Engineer: What surface of the target does this binder cover? The target is a YCII-related domain-containing protein from Helicobacteraceae, paired with a 91-residue minibinder.

Target sequence: MGNLFVCLVNYTKPLEEVLQKLDAHRAYLKKGYDKGILLASGARIPRDGGIIIGKFANKDEALSFSQADPFTQHNLARYEIFEFEPILHAQILTDFLKQ

Starting binder: SEEAVRELREGLGRVRAKLDEVERLLNAGEADPRKAMARLLAILAELDGLVSKYNNYIDDESVATINRLEYYIARLLKQAREMAEEEERRR

Structure prediction before any mutation:
Amino acid sequence: MGNLFVCLVNYTKPLEEVLQKLDAHRAYLKKGYDKGILLASGARIPRDGGIIIGKFANKDEALSFSQADPFTQHNLARYEIFEFEPILHAQILTDFLKQ
Amino acid sequence: SEEAVRELREGLGRVRAKLDEVERLLNAGEADPRKAMARLLAILAELDGLVSKYNNYIDDESVATINRLEYYIARLLKQAREMAEEEERRR
């Protein structure tokens, strides 16, 4: 089984600026979902950023993913990336983790 | 399904109507800017909920509408924030 990555997408600009690139950000994430590497993502509550959960071969690939995000490219957010081994997990994640 | 597409479009219309009301109140000086900002965040959450609920039924027209509504929310948030900052400077 592979490791999971929790990416905190911390907004560095006012929300109104971030919203102007939200469509580009969503399109970028769709590519990750299409490749089967993203599990879930969404805005935090309160909305000072987002969270992306997925699998990557290693932390360097997670970093590369973060650097290509339109939010990063436009200086609207900074990623904080945590890798963990999912020793305990719900059964529905088994197939996702084995790929 | 045609019903899901119709429900999404109706929901987007309700979001637009709420934004029109917030804009009217802000422009008329009838809204507390900080309360307007909180209302706008709630409307954004409502928009996000529509996108989540109807994810499999979002056609190109609805994508364009969602993007326009997000831009509208961004513009009103900026307006309300500037009004709130101006009120703070006058205190």

Analyst: It covers a helical stretch where leucines lie among charged and polar side chains, plus a nearby strand and loop. All structures and binding outcomes here are computed, not measured. Each trial changes the reference, meaning the best binder so far.

Engineer: On binder helix 3, Glu70 forms a salt bridge with target Arg26, and Tyr71 grazes target Gln20. Hypothetically, would Glu70Thr with Tyr71Lys make binding worse or better?

Analyst: Far better, by prediction, and both enter the reference. Thr70 rests against target Leu19 and Leu22, while Lys71 pairs with target Asp23. Threonine's methyl group plausibly suits the leucines, and lysine complements the acid, though neither change can be credited alone.

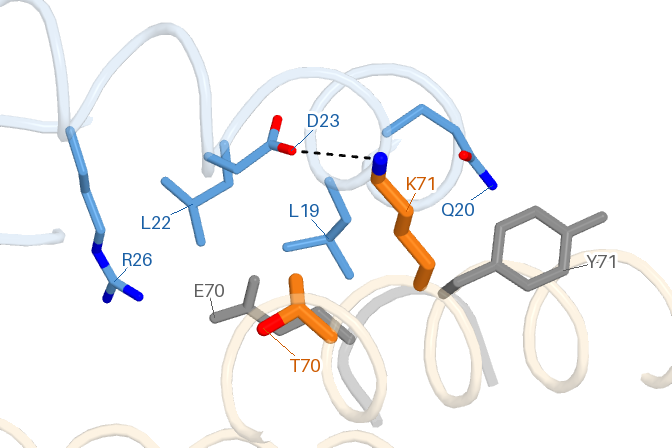
Glu70Thr and Tyr71Lys, old side chains gray and new orange, with target Leu19, Gln20, Leu22, Asp23 and Arg26 in blue. Only one of the repeated predictions is pictured each time, with dashes for its possible hydrogen bonds; the description keeps to bonds found in a majority of the models.

Engineer: Arg81, on binder helix 3, makes a salt bridge to target Glu16. Does Arg81Met weaken binding?

Analyst: Yes, it is predicted to. Methionine still touches Glu16, but probably cannot make up for the lost charge pairing.

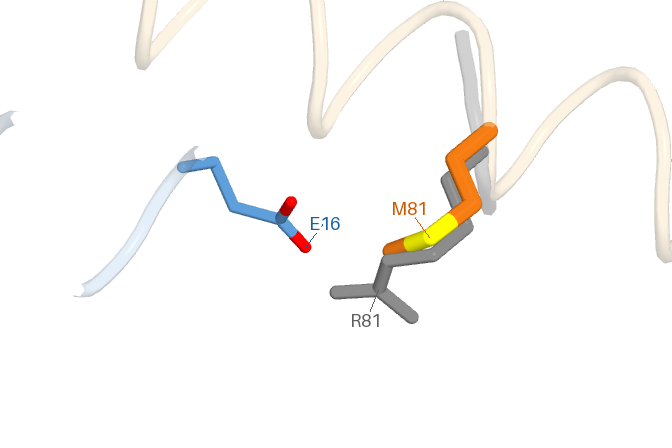
Arg81Met beside target Glu16.

Engineer: Binder Thr70 lies against target Leu19 and Leu22. If Thr70Leu were adopted, would it be worth keeping?

Analyst: No, predicted binding declines sharply. The new leucine contacts only Leu22, suggesting that fit matters more here than added hydrophobicity.

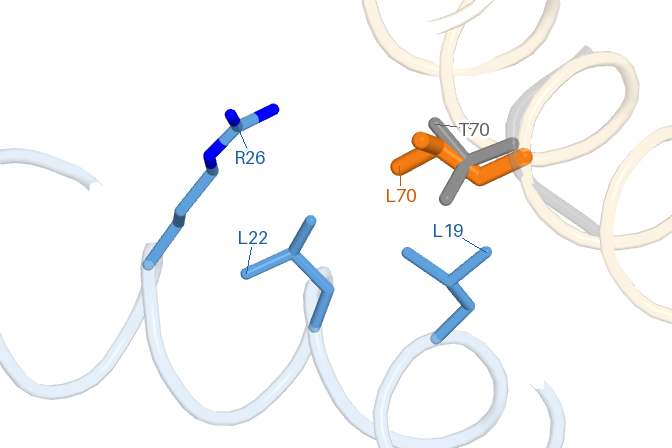
Thr70Leu with target Leu19, Leu22 and Arg26.

Engineer: Ala74, on binder helix 3, sits against target Glu16, Leu19 and Gln20. Would Ala74Val make binding worse or better?

Analyst: Far worse in the prediction, with no reliable placement of the binder. Valine's branched side chain likely crowds a spot where the helices approach closely.

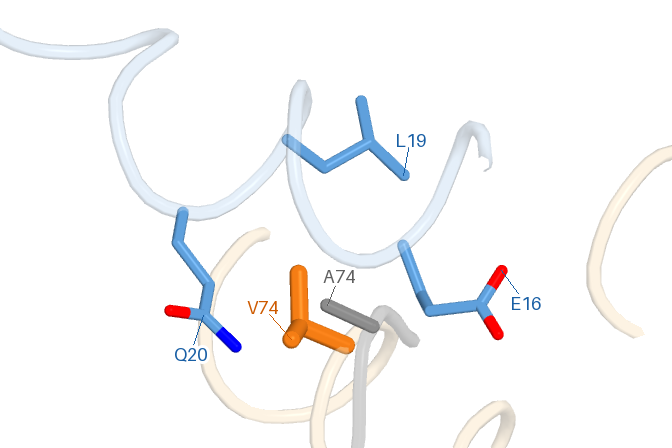
Ala74Val with target Glu16, Leu19 and Gln20.

Engineer: Leu44, on binder helix 2, contacts target Leu19 and Arg47, while Thr70 meets target Leu19 and Leu22. Does Leu44Asp with Thr70Trp weaken binding?

Analyst: Yes, predicted binding falls steeply, and the complex's arrangement becomes uncertain. A charge beside Leu19, an oversized ring, or both could be responsible.

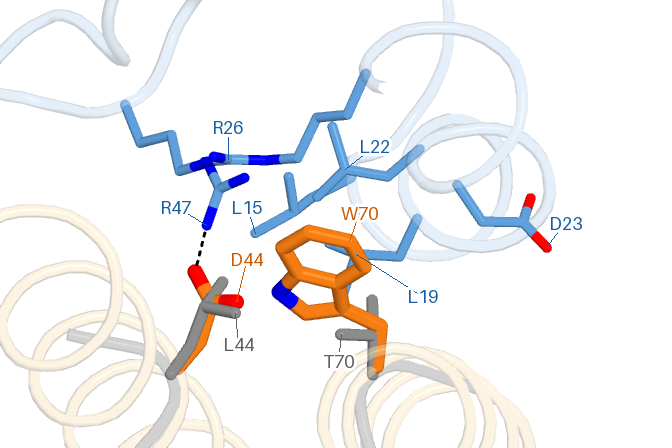
Leu44Asp and Thr70Trp with target Leu15, Leu19, Leu22, Asp23, Arg26 and Arg47.

Engineer: Leu41, on binder helix 2, brushes target Leu15, and Lys71 pairs with target Asp23. Would Leu41Phe with Lys71Ala be worth keeping?

Analyst: No, modelled binding declines greatly. Phe41 settles against Leu15, but Ala71 has no lasting target contact. Losing the polar side chain may be costly, though the ring could also fit poorly.

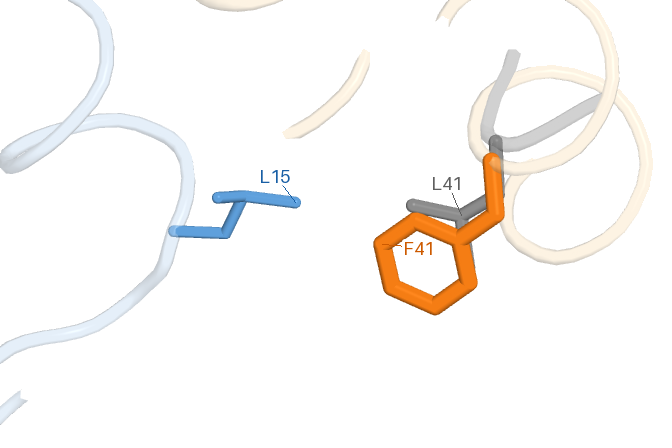
Leu41Phe beside target Leu15.

Engineer: Take that same salt bridge from binder Lys71 to target Asp23. Would Lys71Gln make binding worse or better?

Analyst: Neither, by prediction, so the reference keeps lysine. Glutamine hydrogen-bonds to the backbone of target Leu19, which may offset the missing bridge.

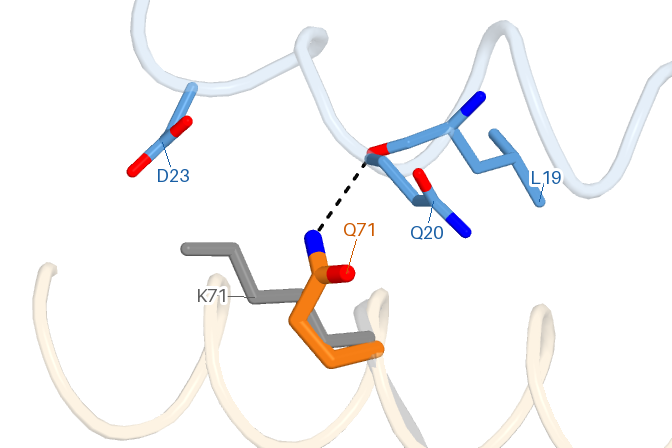
Lys71Gln with target Leu19, Gln20 and Asp23.

Engineer: Binder Leu44 rests on target Leu19 and Arg47, and Ile73, on binder helix 3, just reaches Leu19. Does Leu44Met with Ile73Leu weaken binding?

Analyst: Yes, it is expected to. Both replacements keep the same partners, so the contacts don't explain the decline.

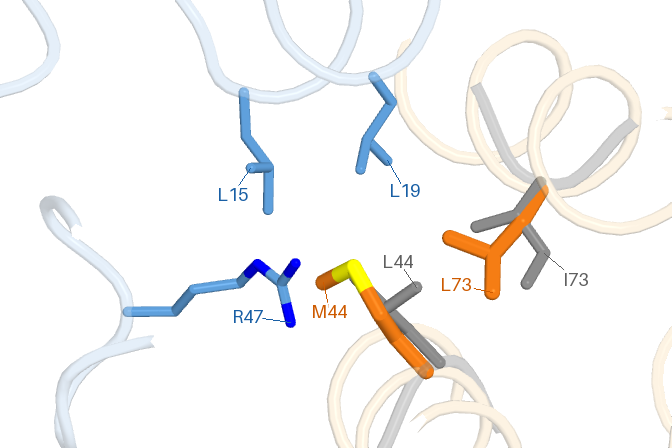
Leu44Met and Ile73Leu with target Leu15, Leu19 and Arg47.

Engineer: Binder Leu41 skims target Leu15, while Leu77, on binder helix 3, presses against it. Would Leu41Glu with Leu77Met be worth adopting?

Analyst: Not especially; predicted binding barely moves, and the reference stands. Glu41 makes no stable target contact, while Met77 apparently fills leucine's hydrophobic role at Leu15.

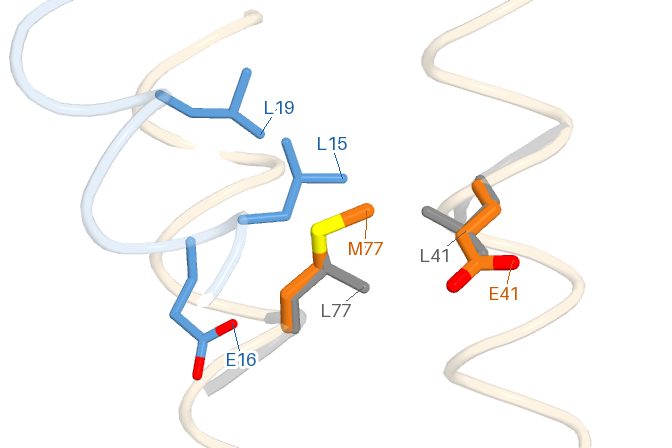
Leu41Glu and Leu77Met with target Leu15, Glu16 and Leu19.

Engineer: Asp48, on binder helix 2, forms salt bridges with target Arg26 and Arg47, and Thr70 touches target Leu19 and Leu22. Would Asp48Glu with Thr70Ser make binding worse or better?

Analyst: Far worse as computed, with no dependable bound arrangement. Both changes look conservative, but the longer acid may misplace its charge, and serine lacks the methyl group that probably serves the leucines.

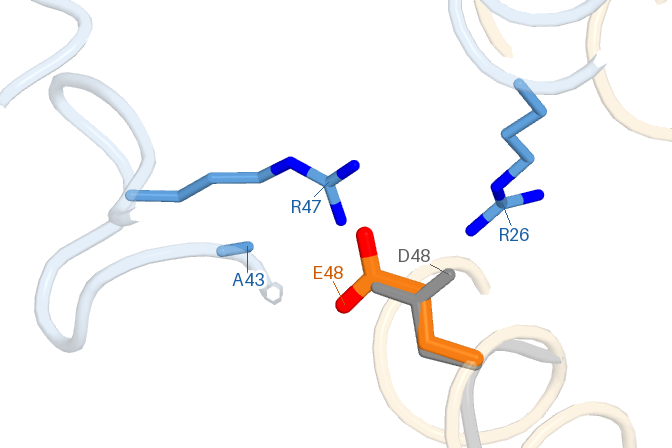
Asp48Glu, with the variant laid onto the reference's pose, near target Arg26, Ala43 and Arg47.

Engineer: Binder Leu44 meets target Leu19 and Arg47, and Asn67, on binder helix 3, lies against target Asp23. Does Leu44Met with Asn67Tyr weaken binding?

Analyst: Yes, severely in the prediction. Met44 retains only Arg47, and Tyr67 stays on Asp23. Binder Thr70 also loses target Leu22, and Lys71 its salt bridge, so the pair may shift the binder's seating.

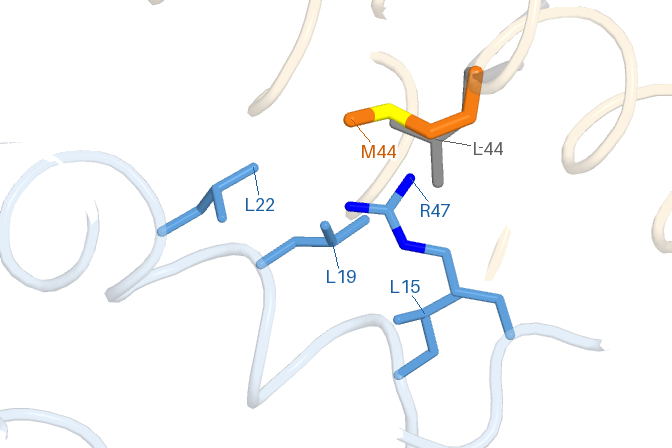
Leu44Met with target Leu15, Leu19, Leu22 and Arg47.

Engineer: Binder Leu77 covers target Leu15, and Arg81 pairs with target Glu16. Would Leu77Val with Arg81Asn be worth keeping?

Analyst: No, expected binding drops a long way. Val77 contacts Glu16 instead of Leu15, and Asn81 offers a hydrogen bond in place of the salt bridge. Lost hydrophobic reach and lost charge could both matter.

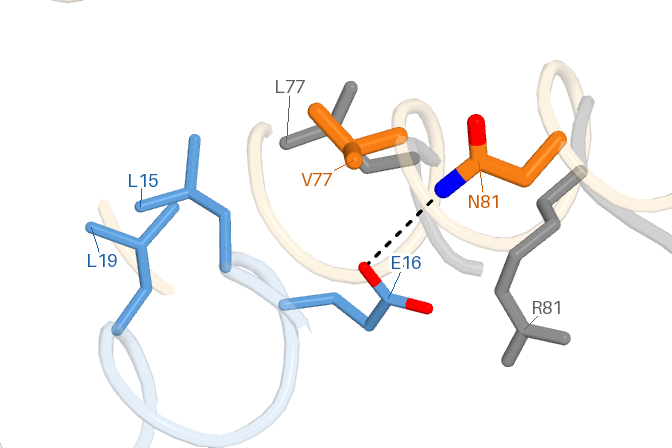
Leu77Val and Arg81Asn with target Leu15, Glu16 and Leu19.

Engineer: Binder Ala74 nestles among target Glu16, Leu19 and Gln20. Hypothetically, would Ala74Gly make binding worse or better?

Analyst: Neither, as modelled, so alanine stays. Glycine only grazes those residues, but binder Lys71 gains contact and a backbone hydrogen bond with Gln20, and binder Ile73 settles onto Leu19, perhaps compensating.

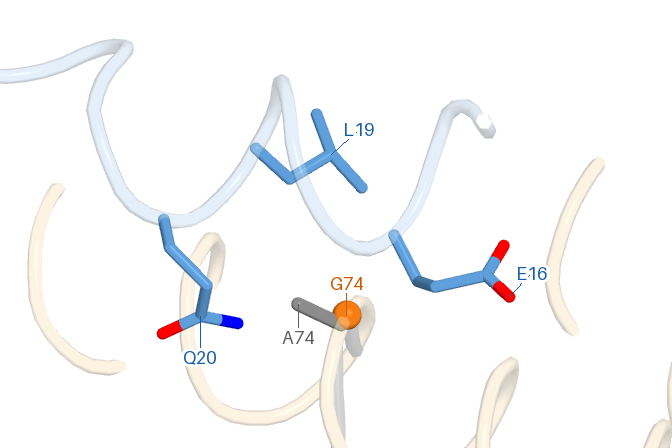
Ala74Gly with target Glu16, Leu19 and Gln20.

Engineer: Val51, on binder helix 2, scarcely reaches target Arg26, while Leu77 sits on target Leu15. Does Val51Met with Leu77Met weaken binding?

Analyst: No, the pair strengthens predicted binding and joins the reference. Met51 lies against Arg26, and Met77 keeps Leu15. The longer reach at 51 is a plausible cause, though no trial isolates it.

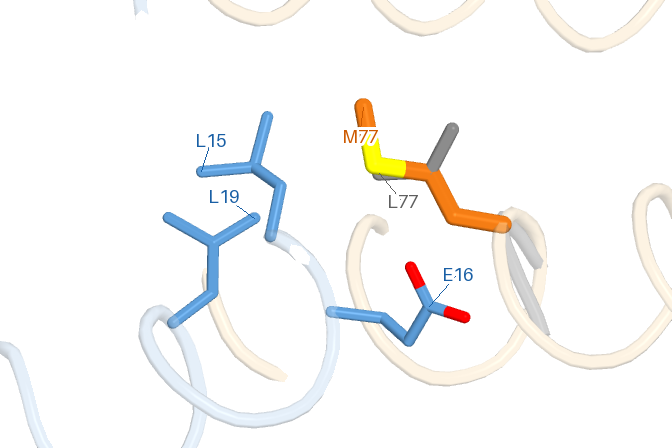
Leu77Met with target Leu15, Glu16 and Leu19.

Engineer: In this reference, Ala74 still contacts target Glu16, Leu19 and Gln20. Would Ala74Gly be worth adopting now?

Analyst: Not especially; computed binding is about level, and alanine remains. Glycine's contacts fade, again seemingly balanced by binder Lys71 engaging Gln20 and binder Ile73 engaging Leu19.

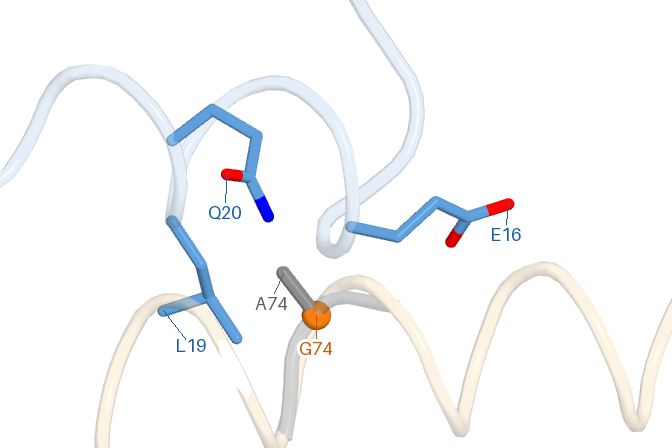
Ala74Gly beside target Glu16, Leu19 and Gln20.

Engineer: Binder Met51 leans on target Arg26, and Ile73 brushes target Leu19. Would Met51Arg with Ile73Thr make binding worse or better?

Analyst: Worse, by prediction. Neither new residue holds a target contact, and binder Ala74 loses target Gln20. Arg26 may repel the incoming arginine, while threonine offers Leu19 less hydrophobic surface.

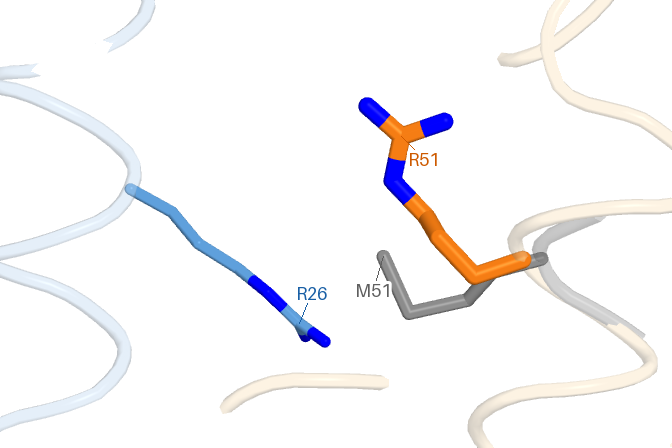
Met51Arg beside target Arg26.

Engineer: Binder Asp48 bridges to target Arg26 and Arg47, and Lys71 to target Asp23. Does Asp48Pro with Lys71Arg weaken binding?

Analyst: Yes, the predicted loss is large. Arg71 preserves its bridge, but Pro48 has no steady partner, and binder Met77 slips from target Leu15 to Glu16. Proline removes the charge and may distort helix 2, though arginine could share the blame.

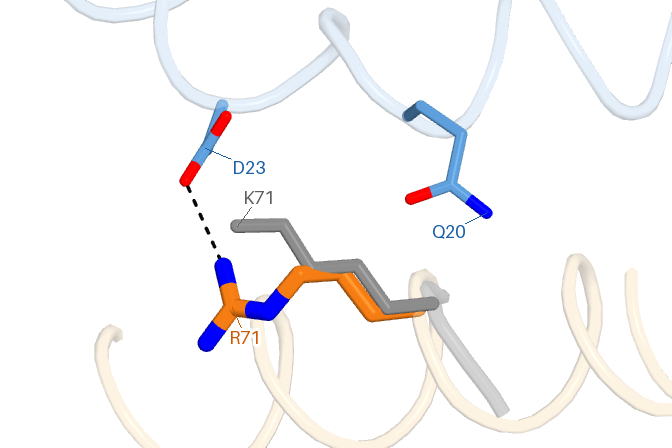
Lys71Arg with target Gln20 and Asp23.

Engineer: Val63, on binder helix 3, has no consistent target contact. If Val63Met were adopted, would it be worth keeping?

Analyst: Yes, predicted binding improves, and it enters the reference. Met63 only skims target Arg26, but binder Asn67 and Thr70 gain hydrogen bonds to that arginine. Binder Asp48 loses its bridge to Arg26, and Arg81 loses packing against target Glu16 while keeping their salt bridge. Methionine may act indirectly, steering Arg26 toward helix 3.

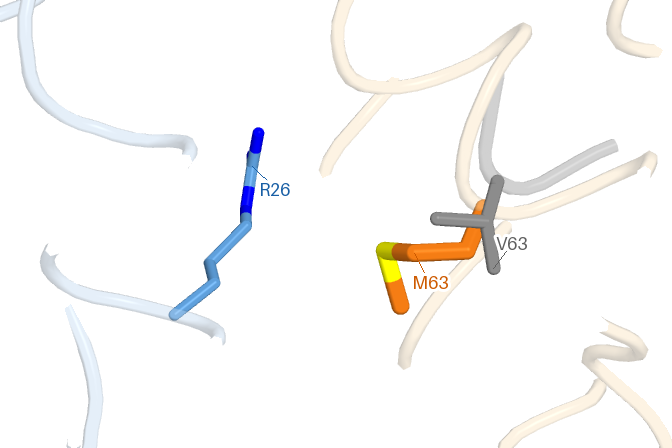
Val63Met beside target Arg26.

Engineer: Which design ranks best overall?

Analyst: The one carrying Val51Met, Val63Met, Glu70Thr, Tyr71Lys and Leu77Met. It is predicted to bind far better than the start, with a confidently modelled interface.

Its sequence: SEEAVRELREGLGRVRAKLDEVERLLNAGEADPRKAMARLLAILAELDGLMSKYNNYIDDESMATINRLTKYIARLMKQAREMAEEEERRR

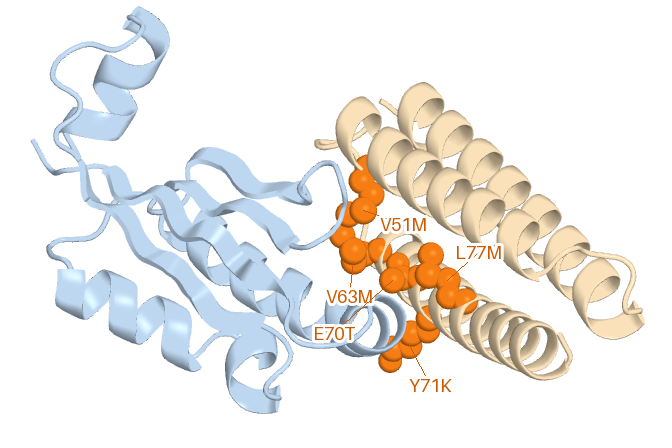
The final complex, target pale blue and binder pale orange, with side chains that differ from the start as orange spheres.

Engineer: What does this target want from a binder?

Analyst: The predictions favor closely fitted cover for target Leu15, Leu19 and Leu22: leucine at binder position 44, compact threonine at 70, alanine or glycine at 74, and methionine or leucine at 77.

Around that patch they favor complementary polar groups, with binder Asp48 facing target Arg47, binder Arg81 facing target Glu16, and lysine at 71 facing target Asp23, though glutamine does about as well there. Target Arg26 is best served by binder Met51 and Met63 nearby, with hydrogen bonds from Asn67 and Thr70.

They disfavor leucine at binder position 70, valine at 74 and losing the charge at 81. Less certainly, because those changes come in pairs, they also discourage replacing Leu44 or Asp48, a positive charge at 51, a bulky ring at 67, and short side chains at 71 or 77.